The target is bL21, a protein of the large ribosomal subunit, here from Lactobacillales.

Target sequence: MAAYAIIENGGKQYKVSAGDVIYVEKLDAAEGDKVVFDKVVFADGKVGAPYVEGVTVSGTVEKQGKEKKVVTFKYKPKKHSHAKQGHRQPYSKVVIDSIA

The binder is a nanobody, numbered sequentially along its chain rather than by an antibody scheme.

Starting sequence: EVQLVESGGGLVQAGDSLRLSCTASGRTSSIYYVAWFRQAPGKEREFVSVIRLRSGRTDYADSVRGRFSISADSAKNTVYLQMNSLKPEDTAVYYCAVSTAGYMTSYTRLSTYDHWGQGTQVTVSS

A model of the two together, with the target as the first chain:
Amino acid sequence: MAAYAIIENGGKQYKVSAGDVIYVEKLDAAEGDKVVFDKVVFADGKVGAPYVEGVTVSGTVEKQGKEKKVVTFKYKPKKHSHAKQGHRQPYSKVVIDSIA
Amino acid sequence: EVQLVESGGGLVQAGDSLRLSCTASGRTSSIYYVAWFRQAPGKEREFVSVIRLRSGRTDYADSVRGRFSISADSAKNTVYLQMNSLKPEDTAVYYCAVSTAGYMTSYTRLSTYDHWGQGTQVTVSS
């Protein structure tokens, strides 16, 4: 039984177990949709070349949203000059349902 | 549950056309992707074409692009694969597959599809 898997999505890797919540680059999906991550680079002691065959990670989209990047402060915090330097970062909040 | 029935296979000559049908029954409202795969004798099952029902977007394997066309008739719960300019190398059992996932990172891999039909034989003689 795999305790975790490492998946690739959007050029990033995520270590996941069932029940985990991950934030990925926004998927073309609706809230409540099942999503399947089949780019599994590690699972059940197996290293993918490039991906482990026959293993997928399923999740459910809990939220589609946007977050600001962390604003970088170059001065003391009382400055009102922190115009937002970040851009909205579209994301999907995904609850991991299973590794199969 | 979802059940899939393929039809339309047969024996044809090189250059001929065939249209395959995949009719779904059961809990069809949660089907978001419908794909065709094929398996030639002695080979692994390979991706042929997919349609995403939500958007109508389609894609094809390079070996069939320009010759095959996938379409859907939602009123009949049926997806078609129009196969034109058939070649002997298109000889295979063709399978319909569906996914209830609203999104998939890859639609060309077998493991992403939840339900499969029984297959229909297409034989193209030279």

The target site includes a strand from Asp33 to Phe37, flanked by loop residues Leu27 to Ala29, Asp38 and Lys39, with Glu8, Asn9 and the Tyr51 to Thr56 region nearby. Nothing here was measured: all structures and outcomes are computed predictions. Each round makes substitutions in the parent, the best nanobody so far, and is compared with it. Substituted residues lie in CDR3 unless noted.

## Round 1

Q: The starting nanobody has no reliable placement, so Thr100 and Thr112 have no known partners. What is the verdict on T100S with T112N?

A: Neutral, by prediction, and the parent stays. Asn112 rests against target Asp38 and hydrogen-bonds to it, while Ser100 finds no lasting contact.

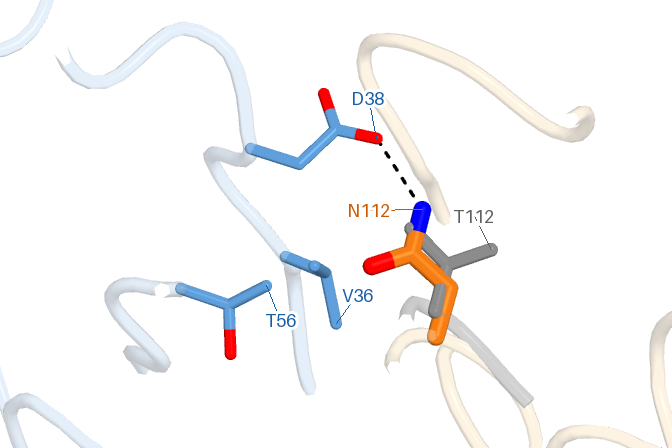
T112N near target Val36, Asp38 and Thr56, with the old side chain gray, the new one orange and target residues blue. Dashes in these pictures mark polar contacts in a single prediction; some don't hold up in repeat predictions, and the text doesn't count them.

## Round 2

Q: Arg52, in CDR2, and Gly102 also have no established contacts. What happens to binding with R52V and G102R?

A: It likely goes down. Neither parent nor variant docks convincingly, so contacts cannot explain the drop.

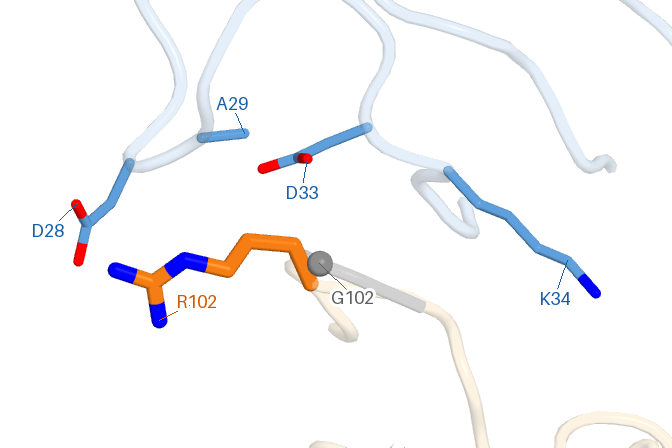
G102R near target Asp28, Ala29, Asp33 and Lys34.

## Round 3

Q: Thr112 still has no defined partner. Would T112P be a step backward?

A: No, a predicted step forward, and this becomes the parent. The nanobody now settles on the target, with Pro112 against target Val36 and Asp38. Proline offers a nonpolar ring and restricts the backbone, which may steady CDR3.

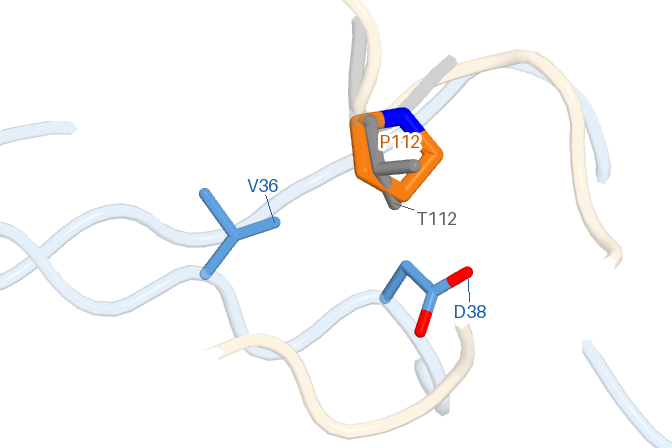
T112P beside target Val36 and Asp38.

## Round 4

Q: Gly102 forms a backbone-to-backbone hydrogen bond with target Lys34. Is G102W a gain-of-affinity substitution?

A: No, predicted affinity falls sharply, and the placement becomes uncertain. Where the backbones meet so closely, there is probably no room for an indole ring.

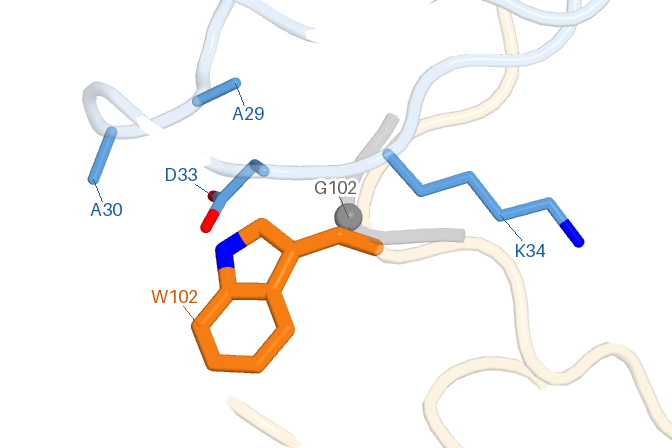
G102W near target Ala29, Ala30, Asp33 and Lys34.

## Round 5

Q: Gly102 bonds to the backbone of target Lys34, and Asp114 forms a salt bridge with its side chain. What is the verdict on G102S with D114T?

A: Detrimental in the model, with no dependable pose. Threonine gives up the charge pairing, and even serine may crowd position 102; either could be responsible.

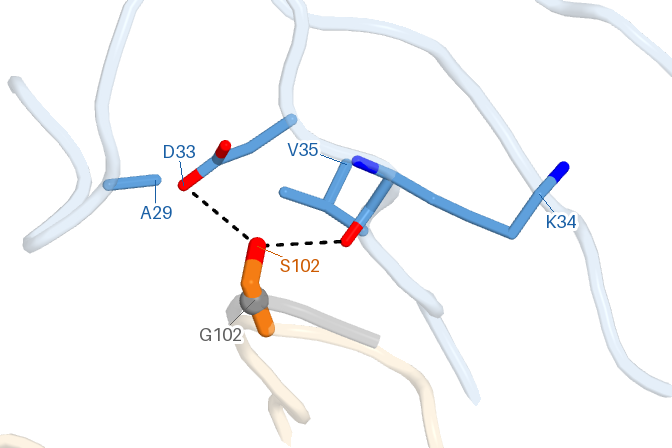
G102S near target Ala29, Asp33, Lys34 and Val35.

## Round 6

Q: Tyr103 lies against target Leu27, Asp28 and Val35, and pairs its backbone with Lys34 and Val36. Arg109 leans on target Asp38 and forms a salt bridge with it. What happens to binding with Y103F and R109Y?

A: It likely goes down, and the docking is unresolved. Phenylalanine keeps the ring, so the lost arginine charge is a plausible cause, though the missing hydroxyl could matter too.

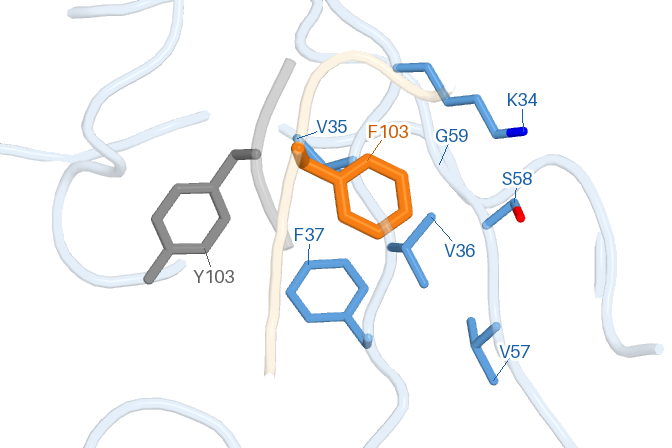
Y103F laid onto the parent's pose, with target Lys34 to Phe37 and Val57 to Gly59.

## Round 7

Q: Gly102 and Tyr103 both hydrogen-bond to the target strand's backbone, and the tyrosine contacts target Leu27, Asp28 and Val35. Would G102V with Y103E be a step backward?

A: Yes, predicted binding worsens greatly, leaving no trustworthy pose. Valine may crowd the strand, while glutamate would bring negative charge to a greasy patch beside target Asp28.

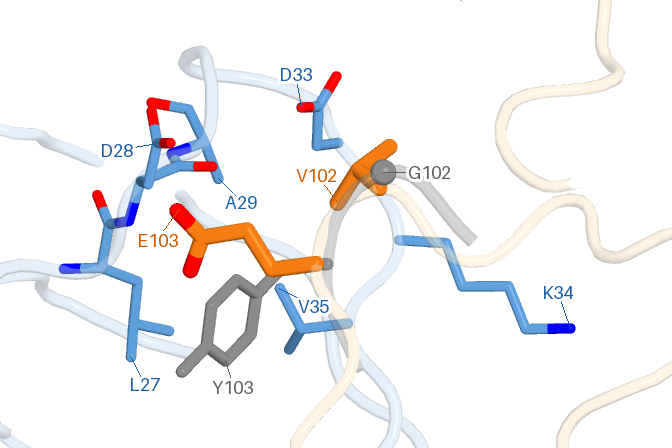
Y103E and G102V laid onto the parent's pose, with target Leu27 to Ala29 and Asp33 to Val35.

## Round 8

Q: Ser106 hydrogen-bonds through its backbone to target Asp38. Is S106Y a gain-of-affinity substitution?

A: No, it reduces predicted affinity, and the binder loses its clear placement. Tyrosine could make the same backbone bond, so its bulk is the likelier problem.

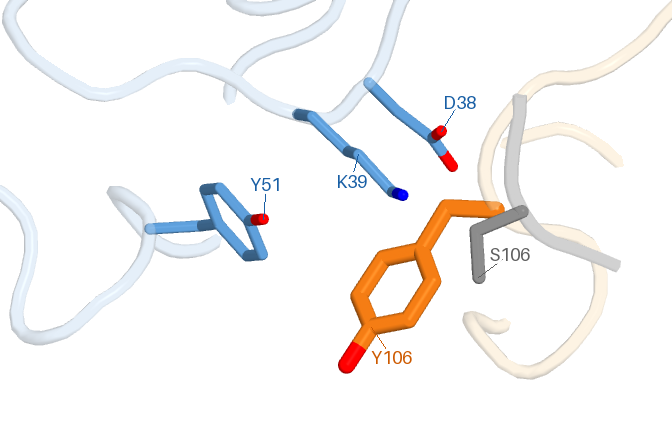
S106Y near target Asp38, Lys39 and Tyr51.

## Round 9

Q: Ser106 and Arg109 both engage target Asp38, by a backbone hydrogen bond and a salt bridge respectively. What is the verdict on S106R with R109V?

A: Strongly detrimental, by prediction, and no firm pose emerges. Valine cannot form the salt bridge, and arginine at 106 may be too long or repelled by target Lys39.

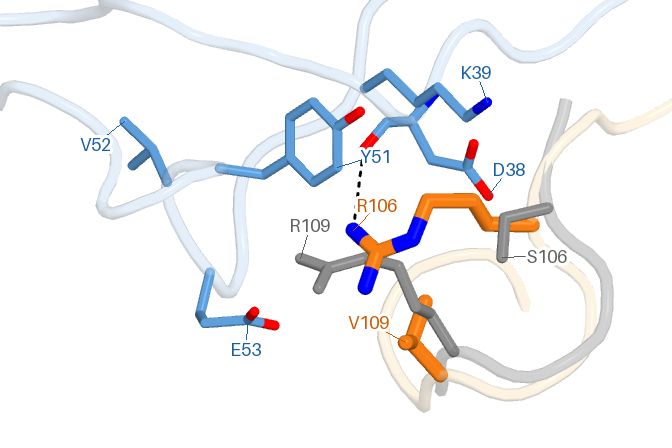
S106R and R109V near target Asp38, Lys39, Tyr51, Val52 and Glu53.

## Round 10

Q: Arg109 rests on target Asp38 and pairs with its charge. What happens to binding with R109Q alone?

A: It likely goes down. Gln109 hydrogen-bonds to the backbone of target Asp38, but the salt bridge and packing are gone. This suggests that polarity cannot stand in for positive charge here.

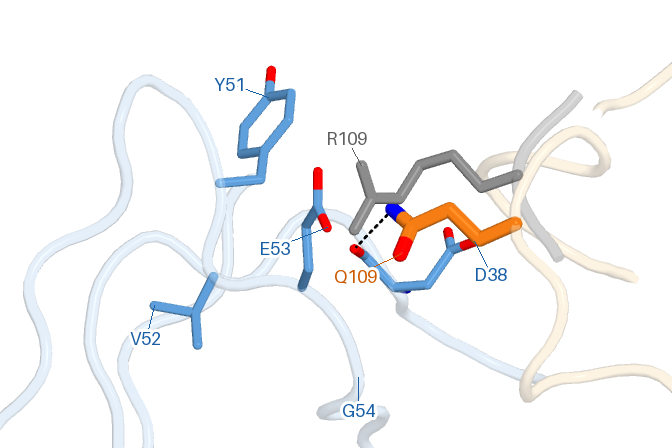
R109Q near target Asp38 and Tyr51 to Gly54.

## Round 11

Q: Arg54, in CDR2, forms a salt bridge with target Asp33, and Ala101 nestles against target Lys34 and Val36. Would R54K with A101L be a step backward?

A: Yes, modelled binding worsens greatly, and the pose becomes doubtful. Lysine keeps the charge, which casts suspicion on leucine's size, although arginine's shape may also count.

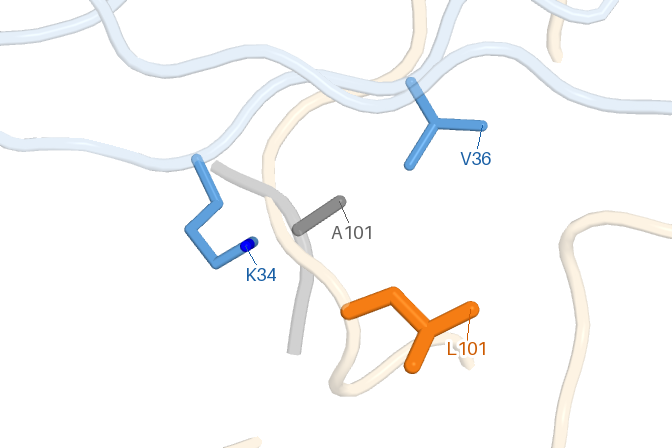
A101L beside target Lys34 and Val36.

## Round 12

Q: Arg54 of CDR2 pairs with target Asp33, and the backbone of Ser106 bonds to target Asp38. Is R54I with S106N a gain-of-affinity change?

A: No, predicted affinity drops steeply, without a credible docking. Isoleucine cannot pair with aspartate, and asparagine's share of the loss is unknown.

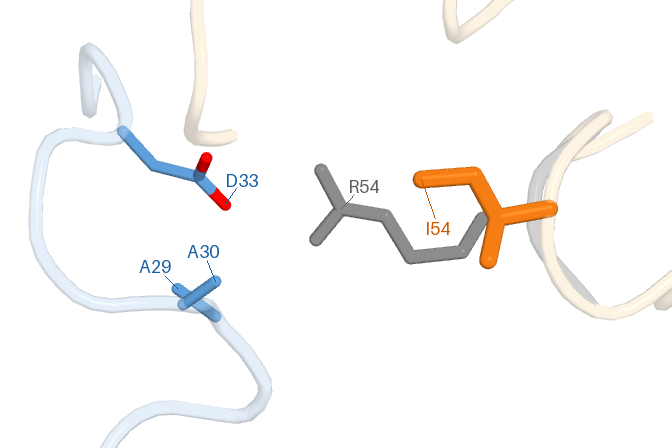
R54I laid onto the parent's pose, with target Ala29, Ala30 and Asp33.

## Round 13

Q: Ala101 sits against target Lys34 and Val36. What is the verdict on A101E?

A: Detrimental, as computed, with the placement uncertain despite a nearby lysine to pair with. Together with the leucine variant, this suggests a space that suits a small side chain.

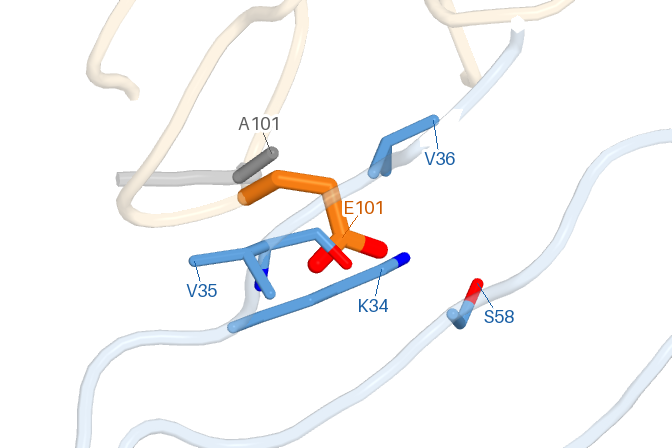
A101E laid onto the parent's pose, with target Lys34, Val35, Val36 and Ser58.

## Round 14

Q: Arg54 of CDR2 forms a salt bridge with target Asp33, while Thr100 only grazes target Lys34. What happens to binding with R54I and T100V?

A: It likely goes down, and no stable placement is found. Both R54I variants fare poorly, consistent with a useful salt bridge, but neither isolates it.

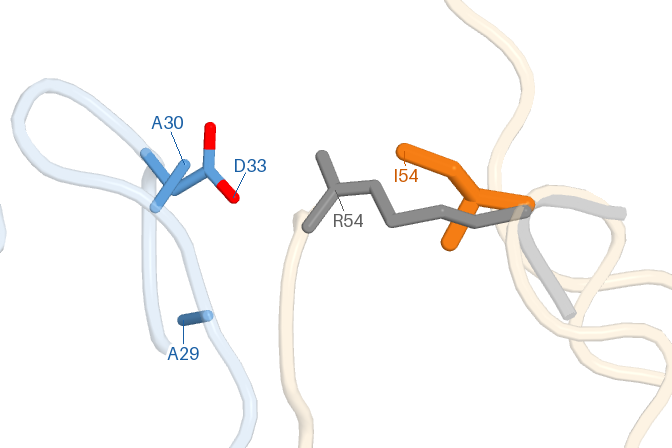
R54I near target Ala29, Ala30 and Asp33.

## Round 15

Q: Thr100 brushes target Lys34, and Ser106 makes its backbone bond to target Asp38. Would T100D with S106D be a step backward?

A: No, a large predicted step forward, giving a new parent. Asp100 forms a salt bridge with target Lys34, and Asp106 keeps the backbone bond while settling against target Lys39. Binder Thr105 gains a hydrogen bond to the backbone of target Val36, and Arg109 to that of target Val52. Meanwhile, Thr105 lets go of target Phe37 and Asp38, and Ala101 stops packing against Lys34. Placing acids beside lysines probably helps, though the credit cannot be divided.

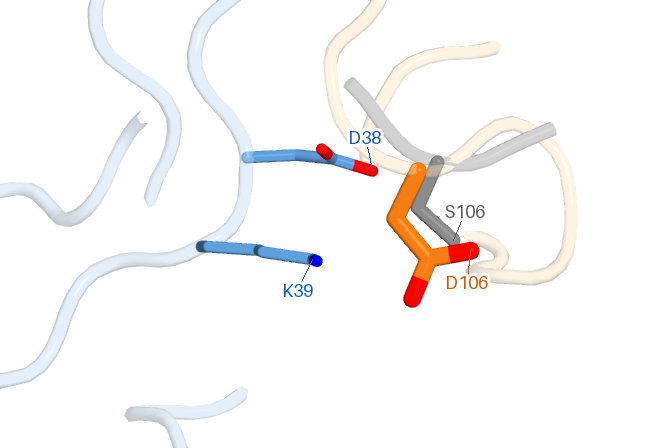
S106D beside target Asp38 and Lys39.

## Round 16

Q: Met104 skims target Val36. Thr105 bonds to the Val36 backbone through both backbone and side chain, and contacts target Lys39. Is M104I with T105V a gain-of-affinity change?

A: Yes, predicted affinity improves, and both substitutions carry forward. Ile104 lightly touches target Val36 and Asp38. Val105 gives up the hydroxyl bond but keeps the backbone pairing and lies against target Phe37 and Lys39. Both new residues are beta-branched and favor extended backbones, which may suit pairing with the target strand.

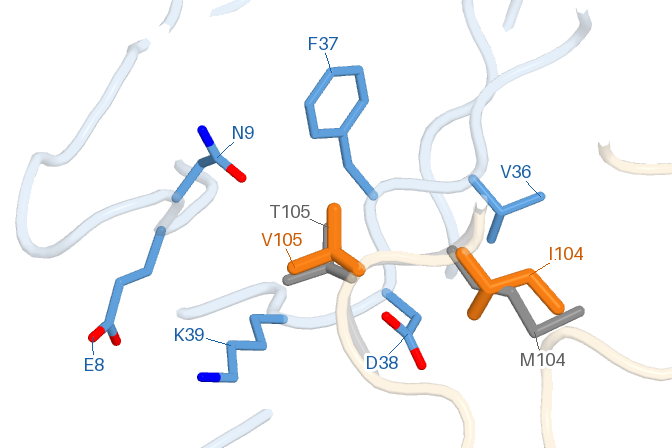
T105V and M104I near target Glu8, Asn9 and Val36 to Lys39.

## Round 17

Q: Ser111 makes glancing contact with target Asp38, Val55 and Thr56, and Pro112 rests on target Val36 and Asp38. What is the verdict on S111R with P112K?

A: Strongly detrimental in the prediction, with no secure pose. Losing the proline that helped in round 3 is a likely cause, though arginine may also crowd the surface.

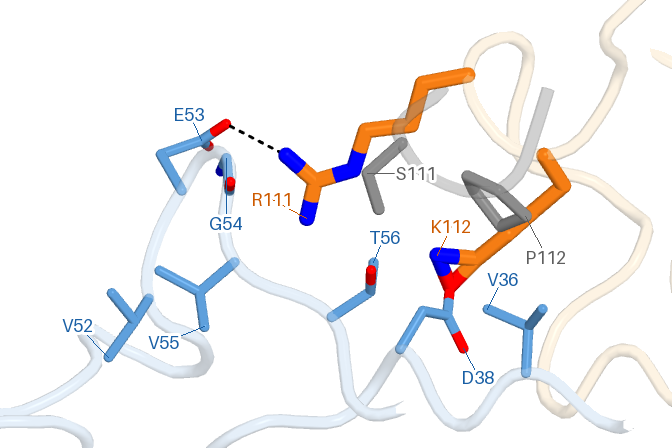
P112K and S111R near target Val36, Asp38 and Val52 to Thr56.

## Round 18

Q: Ile104 is in faint contact with target Val36 and Asp38. What happens to binding with the reversion I104M?

A: It likely goes down a long way, and the docking becomes unreliable. Such light contacts do not explain this. Methionine was tolerated beside Thr105, so isoleucine may be needed to shape the loop once Val105 is present.

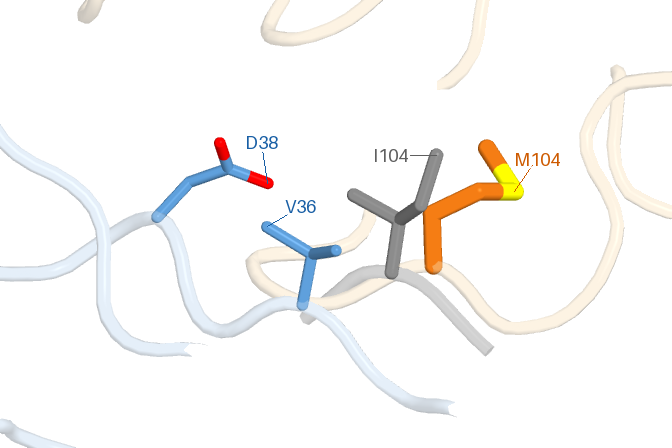
I104M beside target Val36 and Asp38.

## Round 19

Q: Tyr103 contacts target Leu27, Asp28 and Val35 while pairing with the strand. Asp106 lies against target Lys39 and bonds through its backbone to Asp38, close to that like charge. Would Y103L with D106H be a step backward?

A: Yes, predicted binding worsens greatly, although the backbone bonds survive. Leu103 touches target Leu27, Ala29 and Val35, and His106 still meets Lys39, but binder Val105 no longer packs against that lysine. Losing the aromatic ring, the negative charge or both may outweigh any relief of repulsion.

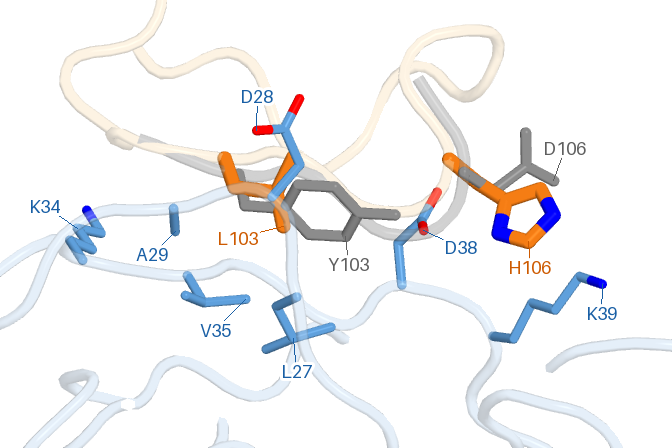
Y103L and D106H near target Leu27 to Ala29, Lys34, Val35, Asp38 and Lys39.

## What the target wants

The best design comes from round 16 and carries T100D, M104I, T105V, S106D and T112P. It is predicted to bind far better than the start, with a confidently modelled interface.

Final sequence: EVQLVESGGGLVQAGDSLRLSCTASGRTSSIYYVAWFRQAPGKEREFVSVIRLRSGRTDYADSVRGRFSISADSAKNTVYLQMNSLKPEDTAVYYCAVSDAGYIVDYTRLSPYDHWGQGTQVTVSS

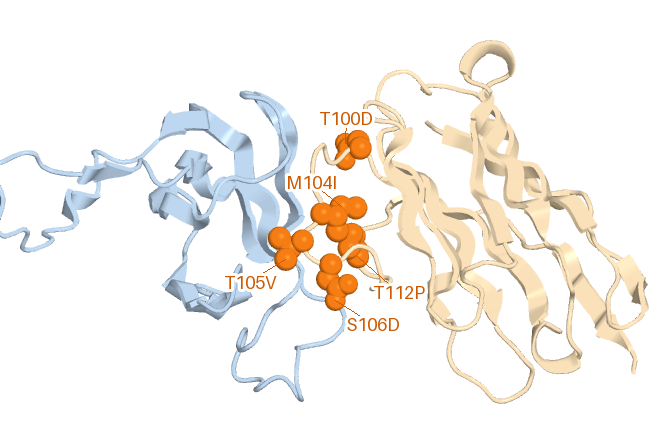
The final complex, with the target pale blue, the binder pale orange and side chains that differ from the start as orange spheres.

The predictions favor a CDR3 that pairs with the target strand, through the backbones of binder Gly102, Tyr103 and Val105 against target Lys34 and Val36. They favor small residues at 101 and 102, isoleucine at 104 alongside valine at 105, and proline at 112 against target Val36 and Asp38. Tyrosine remains the choice at 103, over target Leu27 and Val35, though it was never replaced alone.

Around this core, the models favor complementary charges. Binder Asp100 and Asp106 meet target Lys34 and Lys39, and binder Arg109 forms salt bridges with target Asp38 and Glu53. In CDR2, Arg52 and Arg57 pair with target Asp28, and Arg54 with target Asp33.

The predictions argue against enlarging 101 or 102, placing bulky residues at 106, removing the charge at 109 and, less certainly, replacing Arg54 or Pro112. They also warn against changing Ile104 merely because it touches so little.